# Side-chain swaps in an antibody against an Ilumatobacter protein

The target is the tetratrico peptide repeat group 5 domain-containing protein from Ilumatobacter, possibly one domain of it: MNVVDTEIAELRSEVERNPNDSFLRCNLAQLLASVGDHQAAMLHLGAAMQHARGPVAAGCVVAAIRIVTDDYARLWQLPAPSPDVALLSA

The starting antibody Fv, numbered sequentially along each chain, is: VH: EVQLVESGGGVVQPGGSLRLSCVASGFSRYHRNMNWVRQAPGKGLEWVAFVMNSPDVKYYAESVRGRFTISRDDSKNTVFLQMDSLRPEDTAIYYCAKFATGAELQGSVQTLHHWGQGTLVTVSS VL: QSALTQPASVSGSPGQSITISCTGTSSDIGGYDFVSWYRQHPGEAPKAIIFDVSKRPSGISNRFSGSKFGNTASLTISGLQAEDEADYYCAADSDGYQLLFGGGTKVTVL

Co-folded model of the target and the binder:
């Protein structure tokens, strides 16, 4: 099992033990996107948003959604996402 | 077993610069946040800055925005606070602090559970 | 001029209960259940004693309890002991991605 697959497996285990940890889900989603599994990445980000219980956590989830959607758009050579970027301060 | 150690404090003149370091040890590599919190002599706590990797997110207190820059070097488990254009009111003990993991605090992840012992910054002419 | 308002000091005798208030706005304490309390003994780093309004980290005595009503959170220390003499800070997340602290309360055991 390569390094990225090992990290994904470890993070899945961490998320199973801590399902409300939005920071762990954001980390896992970015690793899943890095191996092309953007569907699974977005499922974790959806759950992270439901469990984000404050503006710091919510801001981190929004940033992760932006990164994963931009990565998906770049892979498929789609137009950049909307100008909501001003809210995230890229 | 976990530990946070700050360094880089010292005495500087107004308008000067300092770079603080926070070395983390014993933490999971997935525990990727850090905060800086300062305390002026005889005063209370003031949050200064936040950084997270994956995603790359940085937040700053309004009192330091544009003057301070938080950054990290993951290869050294180190977070930095670059402080420029220092003012006498920046005089404080600077702590680095990490949020708890969900395993540590019953699913809560926004409480500063881990603290270093602080490094003193004095801005004086 | 802290974002959250605490009394400057509170005192009590050994064995009594004391309560420290922490008042914010609907954009922080009133809007979220992310109030925490930190104890700081002289010369030491702060230590979290209450999180998520009313929960205690492992190892924190059940003499410490927290609550909130509206925009005001409260920390109660029952069975006051000499080691409780310290500074106490509330903290809350706010709109605008800020972590807010209270000005701190010095607890004196008489």
């Amino acid at each position: 099992m390569n390094v990225v697959d090992t990290e994904i497996a470890e993070l899945r285990s961490e998320v199973e033990r801590n399902p409300n940890d939005s920071f762990l889900r954001c980390n896992l989603a970015q690793l899943l996107a890095s191996v092309g599994d953007h569907q699974a990445a977005m499922l974790h980000l959806g759950a992270a948003m439901q469990h984000a219980r404050g503006p710091v956590a919510a801001g981190c989830v929004v940033a992760a959604i932006r990164i994963v959607t931009d990565d998906y758009a770049r892979l498929w050579q789609l137009p950049a996402p909307s100008p909501d970027v001003a809210l995230l301060s890229a | 077993e976990v530990q946070l150690v700050e360094s880089g404090g010292g005495v500087v003149q107004p308008g000067g610069s300092l770079r603080l370091s926070c070395v983390a040890s014993g933490f999971s590599r997935y525990h990727r946040n850090m905060n800086w919190v300062r305390q002026a002599p005889g005063k209370g706590l003031e949050w200064v800055a936040f950084v997270m990797n994956s995603p790359d997110v940085k937040y700053y207190a309004e009192s330091v925005r544009g003057r301070f820059t938080i950054s990290r070097d993951d290869s050294k488990n180190t977070v930095f606070l670059q402080m420029d254009s220092l003012r006498p009111e920046d005089t404080a003990i600077y702590y680095c602090a990490k949020f708890a993991t969900g395993a540590e605090l019953q699913g809560s992840v926004q409480t500063l559970h881990h603290w270093g012992q602080g490094t003193l910054v004095t801005v004086s002419s | 001029q802290s974002a959250l308002t605490q009394p400057a000091s509170v005192s009590g005798s050994p064995g009594q209960s004391i309560t420290i208030s922490c008042t914010g706005t609907s954009s922080d304490i009133g809007g979220y259940d992310f109030v925490s309390w930190y104890r700081q003994h002289p010369g030491e780093a702060p230590k979290a004693i209450i999180f998520d309004v009313s929960k205690r980290p492992s190892g924190i005595s059940n003499r410490f309890s927290g609550s909130k009503f509206g925009n005001t959170a409260s920390l109660t220390i029952s069975g006051l002991q000499a080691e409780d003499e310290a500074d106490y800070y509330c903290a809350a997340d706010s709109d605008g991605y800020q972590l807010l602290f209270g000005g701190g309360t010095k607890v004196t055991v008489l």

All structures and binding effects described here are computed predictions, not laboratory measurements.

## The interface edge and the first loop of each chain

Design 1 swaps G to R at heavy position 107 and S to P at light position 94. Its predicted effect is to reduce binding relative to the incumbent, the best design so far, which here is the starting antibody. Heavy G107 only grazes target N20, and light S94 only grazes target P55, yet the variant has no reliable modelled pose. Losing a flexible glycine or adding a rigid proline may disturb the loops.

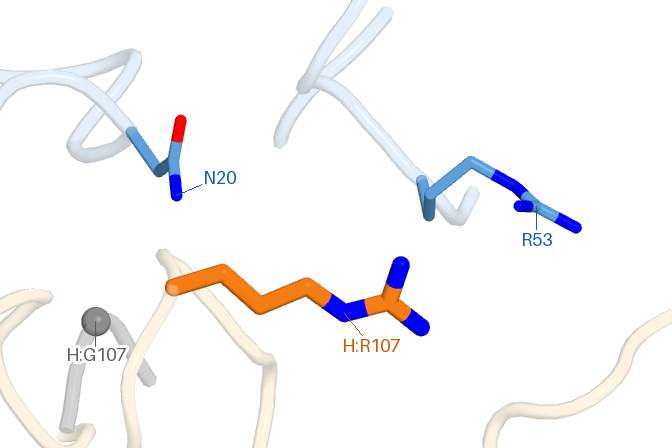
The G to R swap at heavy position 107, with the old side chain gray, the new one orange, and target N20 and R53 blue. Each close-up shows one of several predicted models, with close polar atoms joined by dashes; some don't hold up in repeat predictions, and the text doesn't count them.

Design 2 swaps R to I at heavy position 29, S to V at heavy position 54 and F to L at light position 34. Following these swaps, the complex is predicted to be less stable than the incumbent's. Heavy R29 forms salt bridges with target E7 and E10, whereas the uncharged isoleucine finds no lasting partner, and neighboring heavy Y30 loses its hydrogen bond to target E10. Heavy position 54 moves from target N27 to Q30, and light L34 keeps target R53 but lets go of G54. The lost polar contacts plausibly outweigh the new ones.

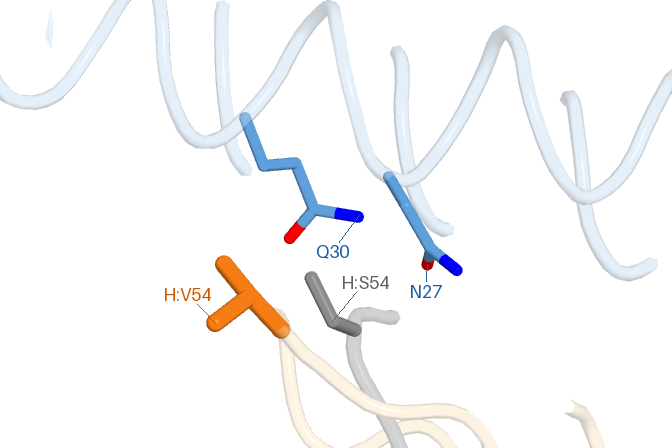
The S to V swap at heavy position 54, with target N27 and Q30.

Design 3 swaps R to D at heavy position 29 and Y to R at light position 32. Its predicted affinity is far lower than the incumbent's. No dependable pose emerges, but charge suggests a reason: aspartate would face target E7 and E10, the acids that arginine attracts. The light swap also removes a ring lying against target G54 and P55.

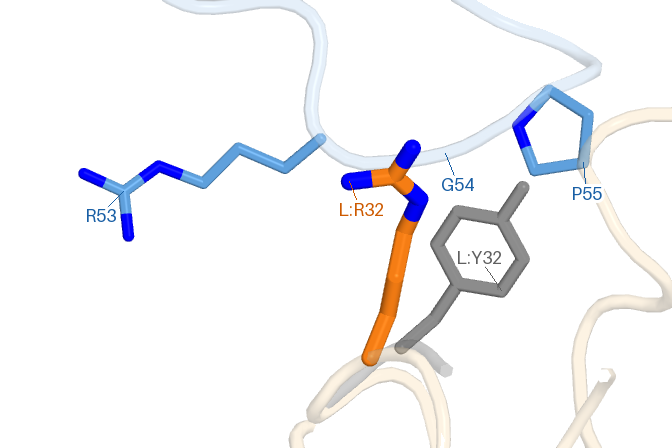
The Y to R swap at light position 32, laid onto the earlier design's pose, with target R53, G54 and P55.

Design 4 swaps D to F at heavy position 56 and G to R at heavy position 102. The expected effect is a large loss of binding against the incumbent. Heavy D56 scarcely reaches target I67, while heavy G102 hydrogen-bonds through its backbone to target D21. Such a close approach may leave no room for arginine, though the variant cannot be placed well enough to tell.

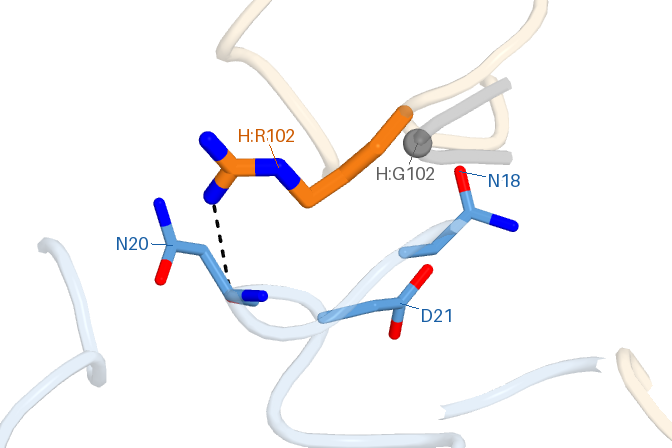
The G to R swap at heavy position 102, with target N18, N20 and D21.

## Aromatic side chains against the target helices

Design 5 swaps R to I at heavy position 29 and Y to L at light position 97. The modelled complex becomes much less stable than the incumbent's. The swaps remove the charge that pairs with target E7 and E10 and the ring that rests on target P55 and G59, leaving no trustworthy pose. Aromatic faces stack well on proline, and branched leucine may be a poor substitute.

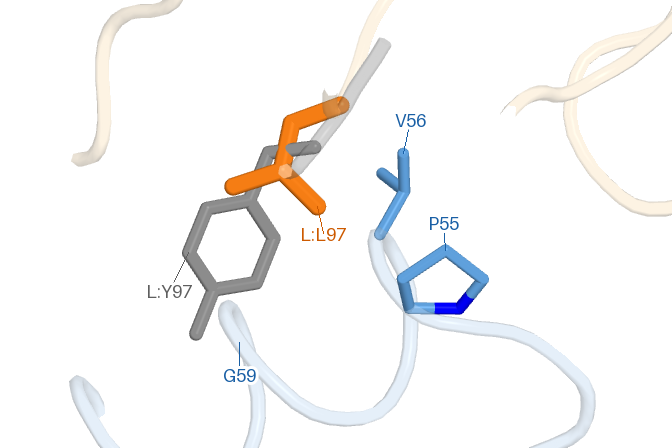
The Y to L swap at light position 97, with target P55, V56 and G59.

Design 6 swaps D to N at light position 93 and Y to L at light position 97. Computed affinity falls far below the incumbent's. Both original residues press against target P55, and their replacements cannot be located with confidence. Suspicion grows around the leucine, although neither design tests it alone.

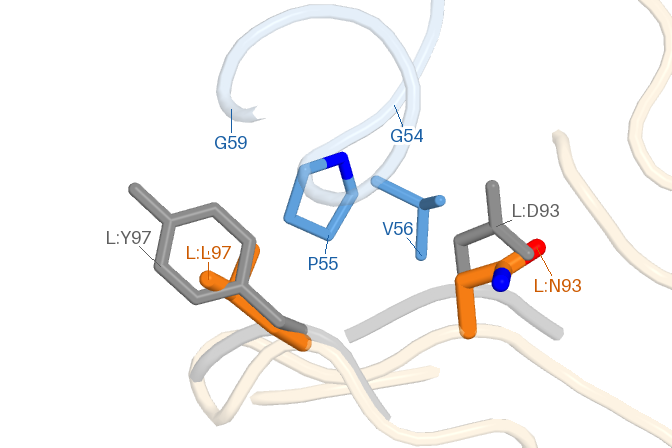
The light swaps Y to L at position 97 and D to N at position 93, with target G54, P55, V56 and G59.

Design 7 swaps Y to S at heavy position 30 and D to M at light position 95. Together they are predicted to weaken binding sharply relative to the incumbent. Heavy Y30 hydrogen-bonds to target E10 and lies against E10 and L11, while light D95 merely brushes target P55. The new pose is uncertain, but serine's short reach is the likelier problem.

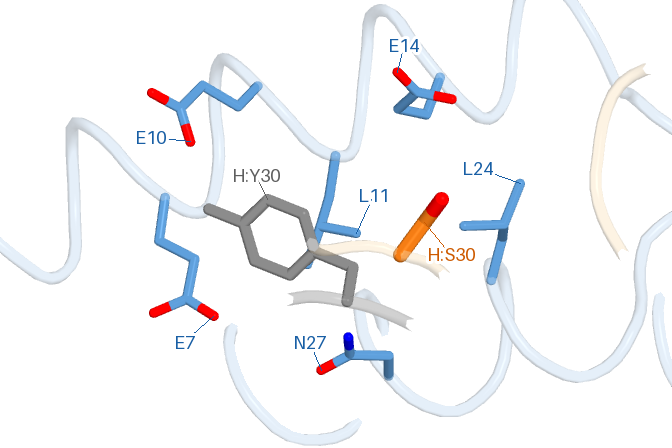
The Y to S swap at heavy position 30, with target E7, E10, L11, E14, L24 and N27.

Design 8 makes three heavy swaps: F to L at position 50, F to A at position 99 and V to R at position 109. The resulting complex is predicted to be far less stable than the incumbent's. Heavy F50 covers target V56 and C60, while heavy F99 and V109 meet target F23. Shrinking the rings and adding a charge probably dismantles this hydrophobic patch, and no convincing pose remains.

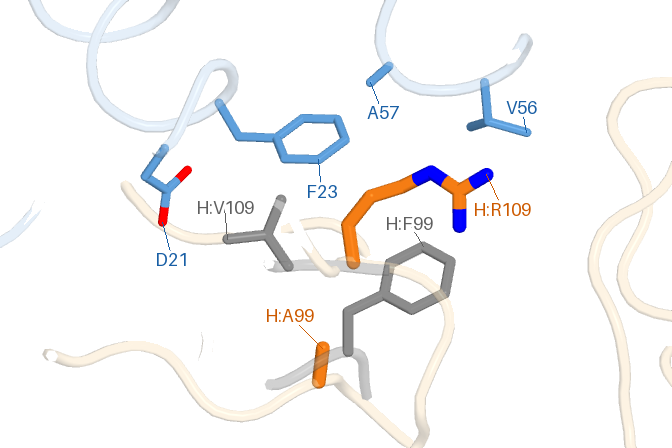
The heavy swaps V to R at position 109 and F to A at position 99, with target D21, F23, V56 and A57.

Design 9 swaps R to M at heavy position 29 and Y to A at light position 32. Expected affinity is much lower than the incumbent's. Methionine is long but cannot form salt bridges with target E7 and E10, and alanine is probably too small to cover target G54 and P55. With the pose unresolved, either loss could be responsible.

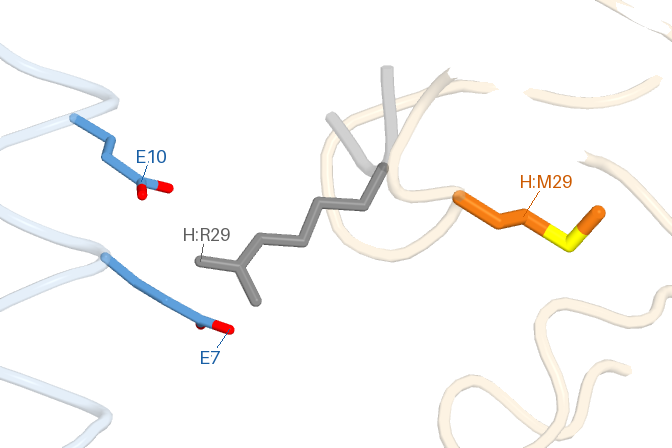
The R to M swap at heavy position 29, with target E7 and E10.

## Around target F23 and the R53 loop

Design 10 swaps S to A at heavy position 54, F to Y at heavy position 99 and S to D at light position 94. The predicted effect is to improve binding, so it becomes the incumbent and all three swaps carry forward. Each residue keeps its partner: heavy A54 meets target N27, heavy Y99 meets target F23, and light D94 skims target P55.

The differences lie elsewhere. Heavy S28 gains a hydrogen bond to target E14, and light D52 gains a salt bridge with target R53. These may outweigh the loss of the bridge from heavy R29 to target E7, and the approach of light K55 to the like-charged target R53. No single swap can take the credit.

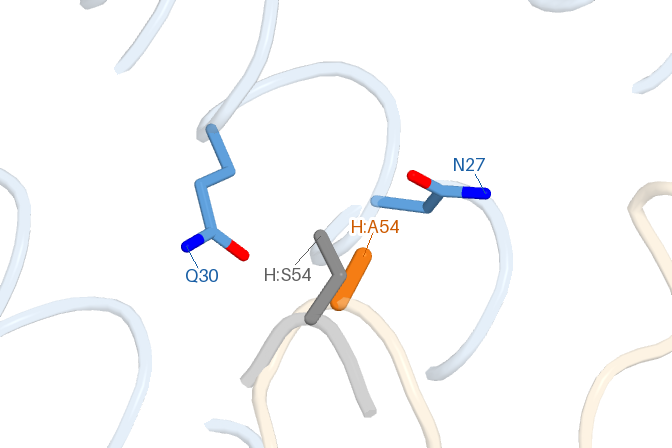
The S to A swap at heavy position 54, with target N27 and Q30.

Design 11 swaps R to K at heavy position 29 and Y to F at light position 97. Following these swaps, the modelled complex is more stable, and both join the incumbent. The antibody shifts on the target. Lysine keeps the positive charge but pairs with target E7 instead of E10. Without its hydroxyl, the light ring leaves target P55 for A57, A58, V61 and L88, a nonpolar surface that should suit phenylalanine. Heavy Y30 gains contacts with target E7, L24 and N27, while heavy F50 loses target V56 and C60, so the benefit may come from the whole rearrangement.

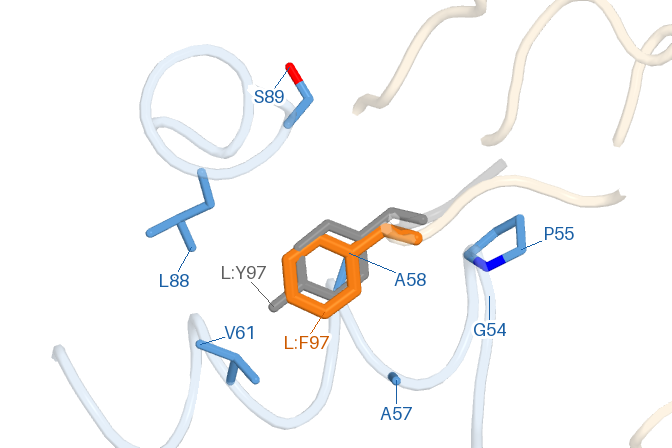
The Y to F swap at light position 97, with the old binder laid onto the new pose beside target P55, A57, A58, V61 and L88.

Design 12 swaps K to Q at heavy position 58 and T to V at heavy position 111. Its predicted affinity is higher, making it the incumbent. Neither position holds a lasting target contact before or after, so direct contacts do not explain the gain. The effect may be indirect: heavy F50 regains target V56 and light F34 reaches target A52, although heavy Y30 loses its hydrogen bond to target E10.

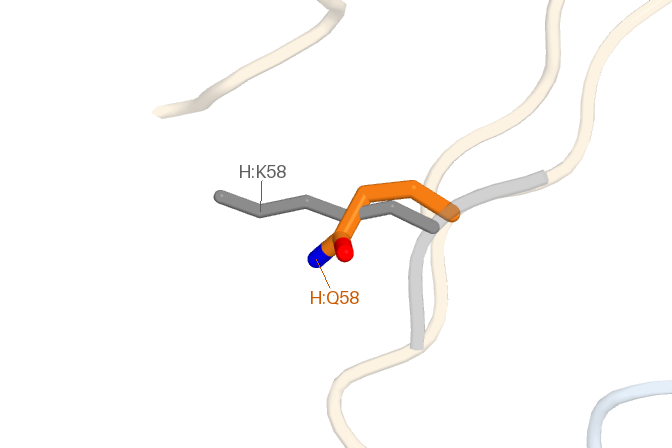
The K to Q swap at heavy position 58, with no target residue near enough to draw.

Design 13 swaps G to S at heavy position 107 and D to K at light position 93. The pair is predicted to reduce binding greatly from the incumbent's level. Heavy position 107 still grazes target N20, and light position 93 still lies against target R53, but now puts a positive charge beside that arginine. Repulsion could explain why light D94 loses its backbone hydrogen bond with target G54 and light F97 slips off target A57.

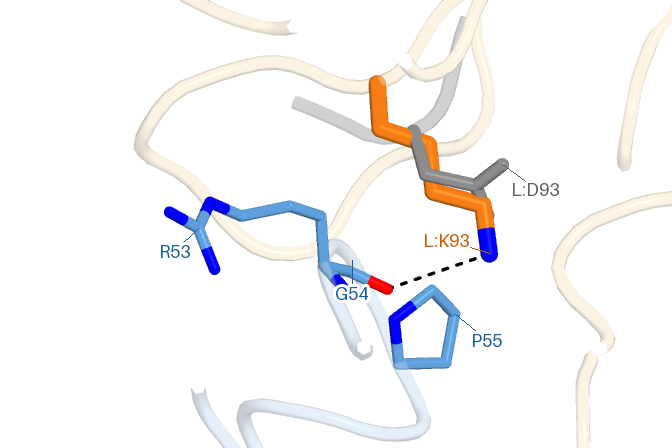
The D to K swap at light position 93, with target R53, G54 and P55.

## The heavy loops over target F23 and L24

Design 14 swaps V to G at heavy position 57 and Y to E at heavy position 99. The computed complex is then far less stable than the incumbent's. Glycine gives up valine's packing against target G59 and V62. Glutamate still touches target F23 but loses V56, and burying a charge among these nonpolar groups is probably costly.

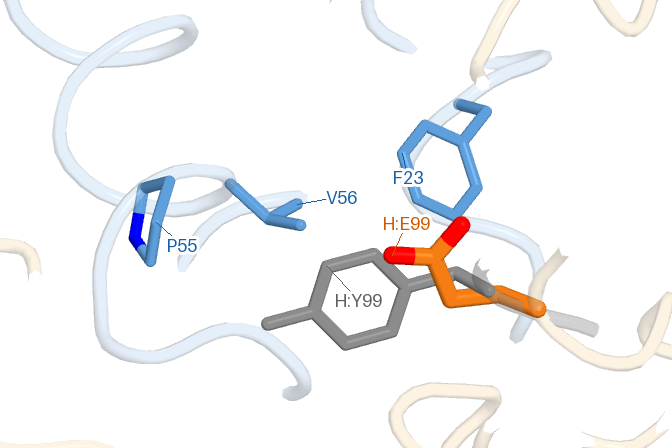
The Y to E swap at heavy position 99, with target F23, P55 and V56.

Design 15 swaps Y to L at heavy position 30 and S to P at heavy position 108. Predicted affinity is far below the incumbent's. Leucine preserves packing on target L11, E14 and L24 but loses the hydrogen bonds to E7 and N27, and heavy K29 also parts from target E7. Proline settles against target H51, which serine only brushes, but this apparently cannot make up the difference.

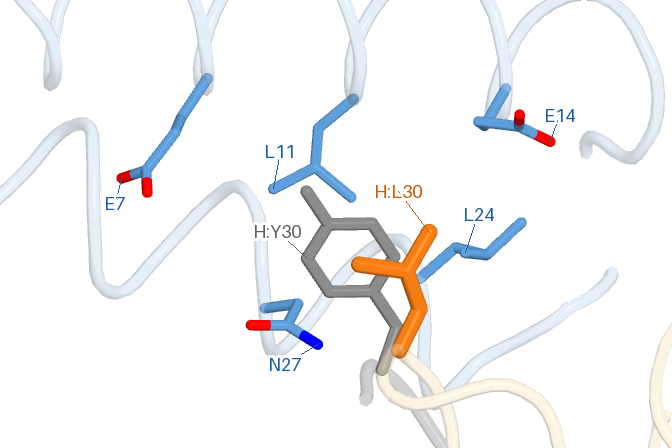
The Y to L swap at heavy position 30, with target E7, L11, E14, L24 and N27.

Design 16 makes three heavy swaps: Y to F at position 59, Y to E at position 99 and G to L at position 107. Their expected effect is much weaker binding than the incumbent's. In a shifted pose, heavy F59 reaches target V56 and heavy L107 reaches target R53, but heavy E99 holds neither target F23 nor V56. As in design 14, losing the ring at heavy position 99 is a plausible cause.

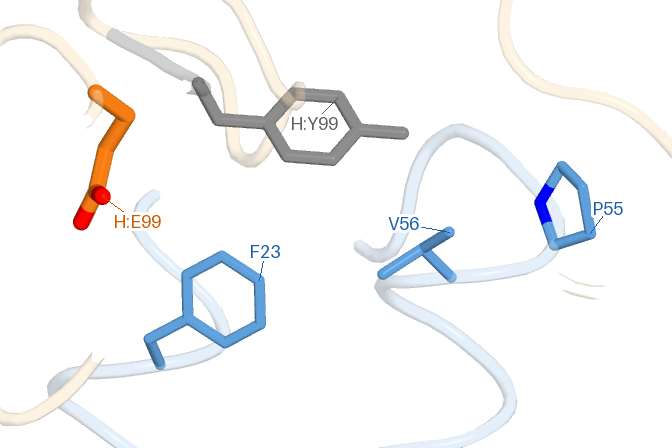
The Y to E swap at heavy position 99 in design 16, with target F23, P55 and V56.

Design 17 swaps Y to H at heavy position 30 and D to Y at heavy position 56. The complex is predicted to be about equally stable, and the incumbent stays. Histidine loses target E7 and E14 but keeps the packing on L11, L24 and N27 and the backbone hydrogen bond to N27. A polar ring may therefore do much of tyrosine's job. Heavy position 56 only skirts target R66 with either side chain.

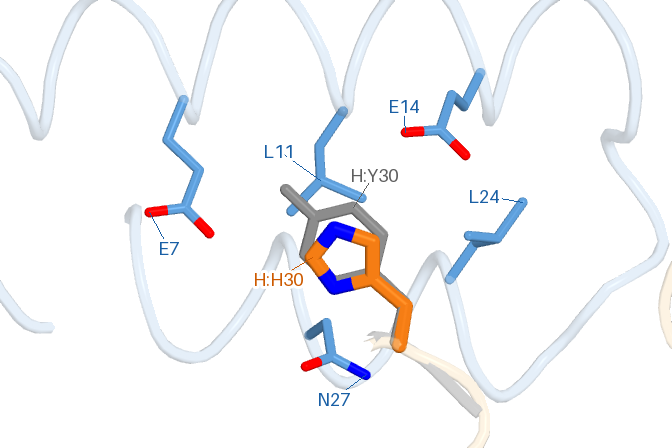
The Y to H swap at heavy position 30, with target E7, L11, E14, L24 and N27.

## The whole interface

Design 12 is the best overall, with a confidently modelled interface and far better predicted binding than the start. It carries heavy K29, A54, Q58, Y99 and V111 with light D94 and F97: VH: EVQLVESGGGVVQPGGSLRLSCVASGFSKYHRNMNWVRQAPGKGLEWVAFVMNAPDVQYYAESVRGRFTISRDDSKNTVFLQMDSLRPEDTAIYYCAKYATGAELQGSVQVLHHWGQGTLVTVSS VL: QSALTQPASVSGSPGQSITISCTGTSSDIGGYDFVSWYRQHPGEAPKAIIFDVSKRPSGISNRFSGSKFGNTASLTISGLQAEDEADYYCAADDDGFQLLFGGGTKVTVL

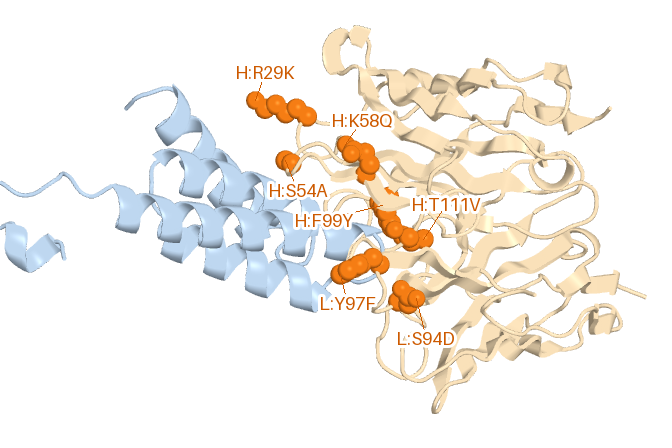
The final complex, with the target pale blue, the binder pale orange and the side chains that differ from the start as orange spheres.

Because every design combines swaps, the preferences at single positions are inferences. The predictions favor a largely nonpolar cradle for target F23, built from an aromatic ring at heavy position 99 with heavy H31, M52 and V109. Beside it, heavy F50, P55 and V57 and light F97 cover the target helix running from P55 to A63. Toward the acidic target E7 and E10, they favor a positive side chain at heavy position 29 and a polar ring, tyrosine or perhaps histidine, at heavy position 30. Heavy G102 offers its backbone to target D21, while light Y32, F34 and D93 surround target R53.

The predictions argue against removing the positive charge at heavy position 29, trading interface rings for small or aliphatic side chains, putting charge against target F23, crowding heavy position 102, and adding positive charge beside target R53.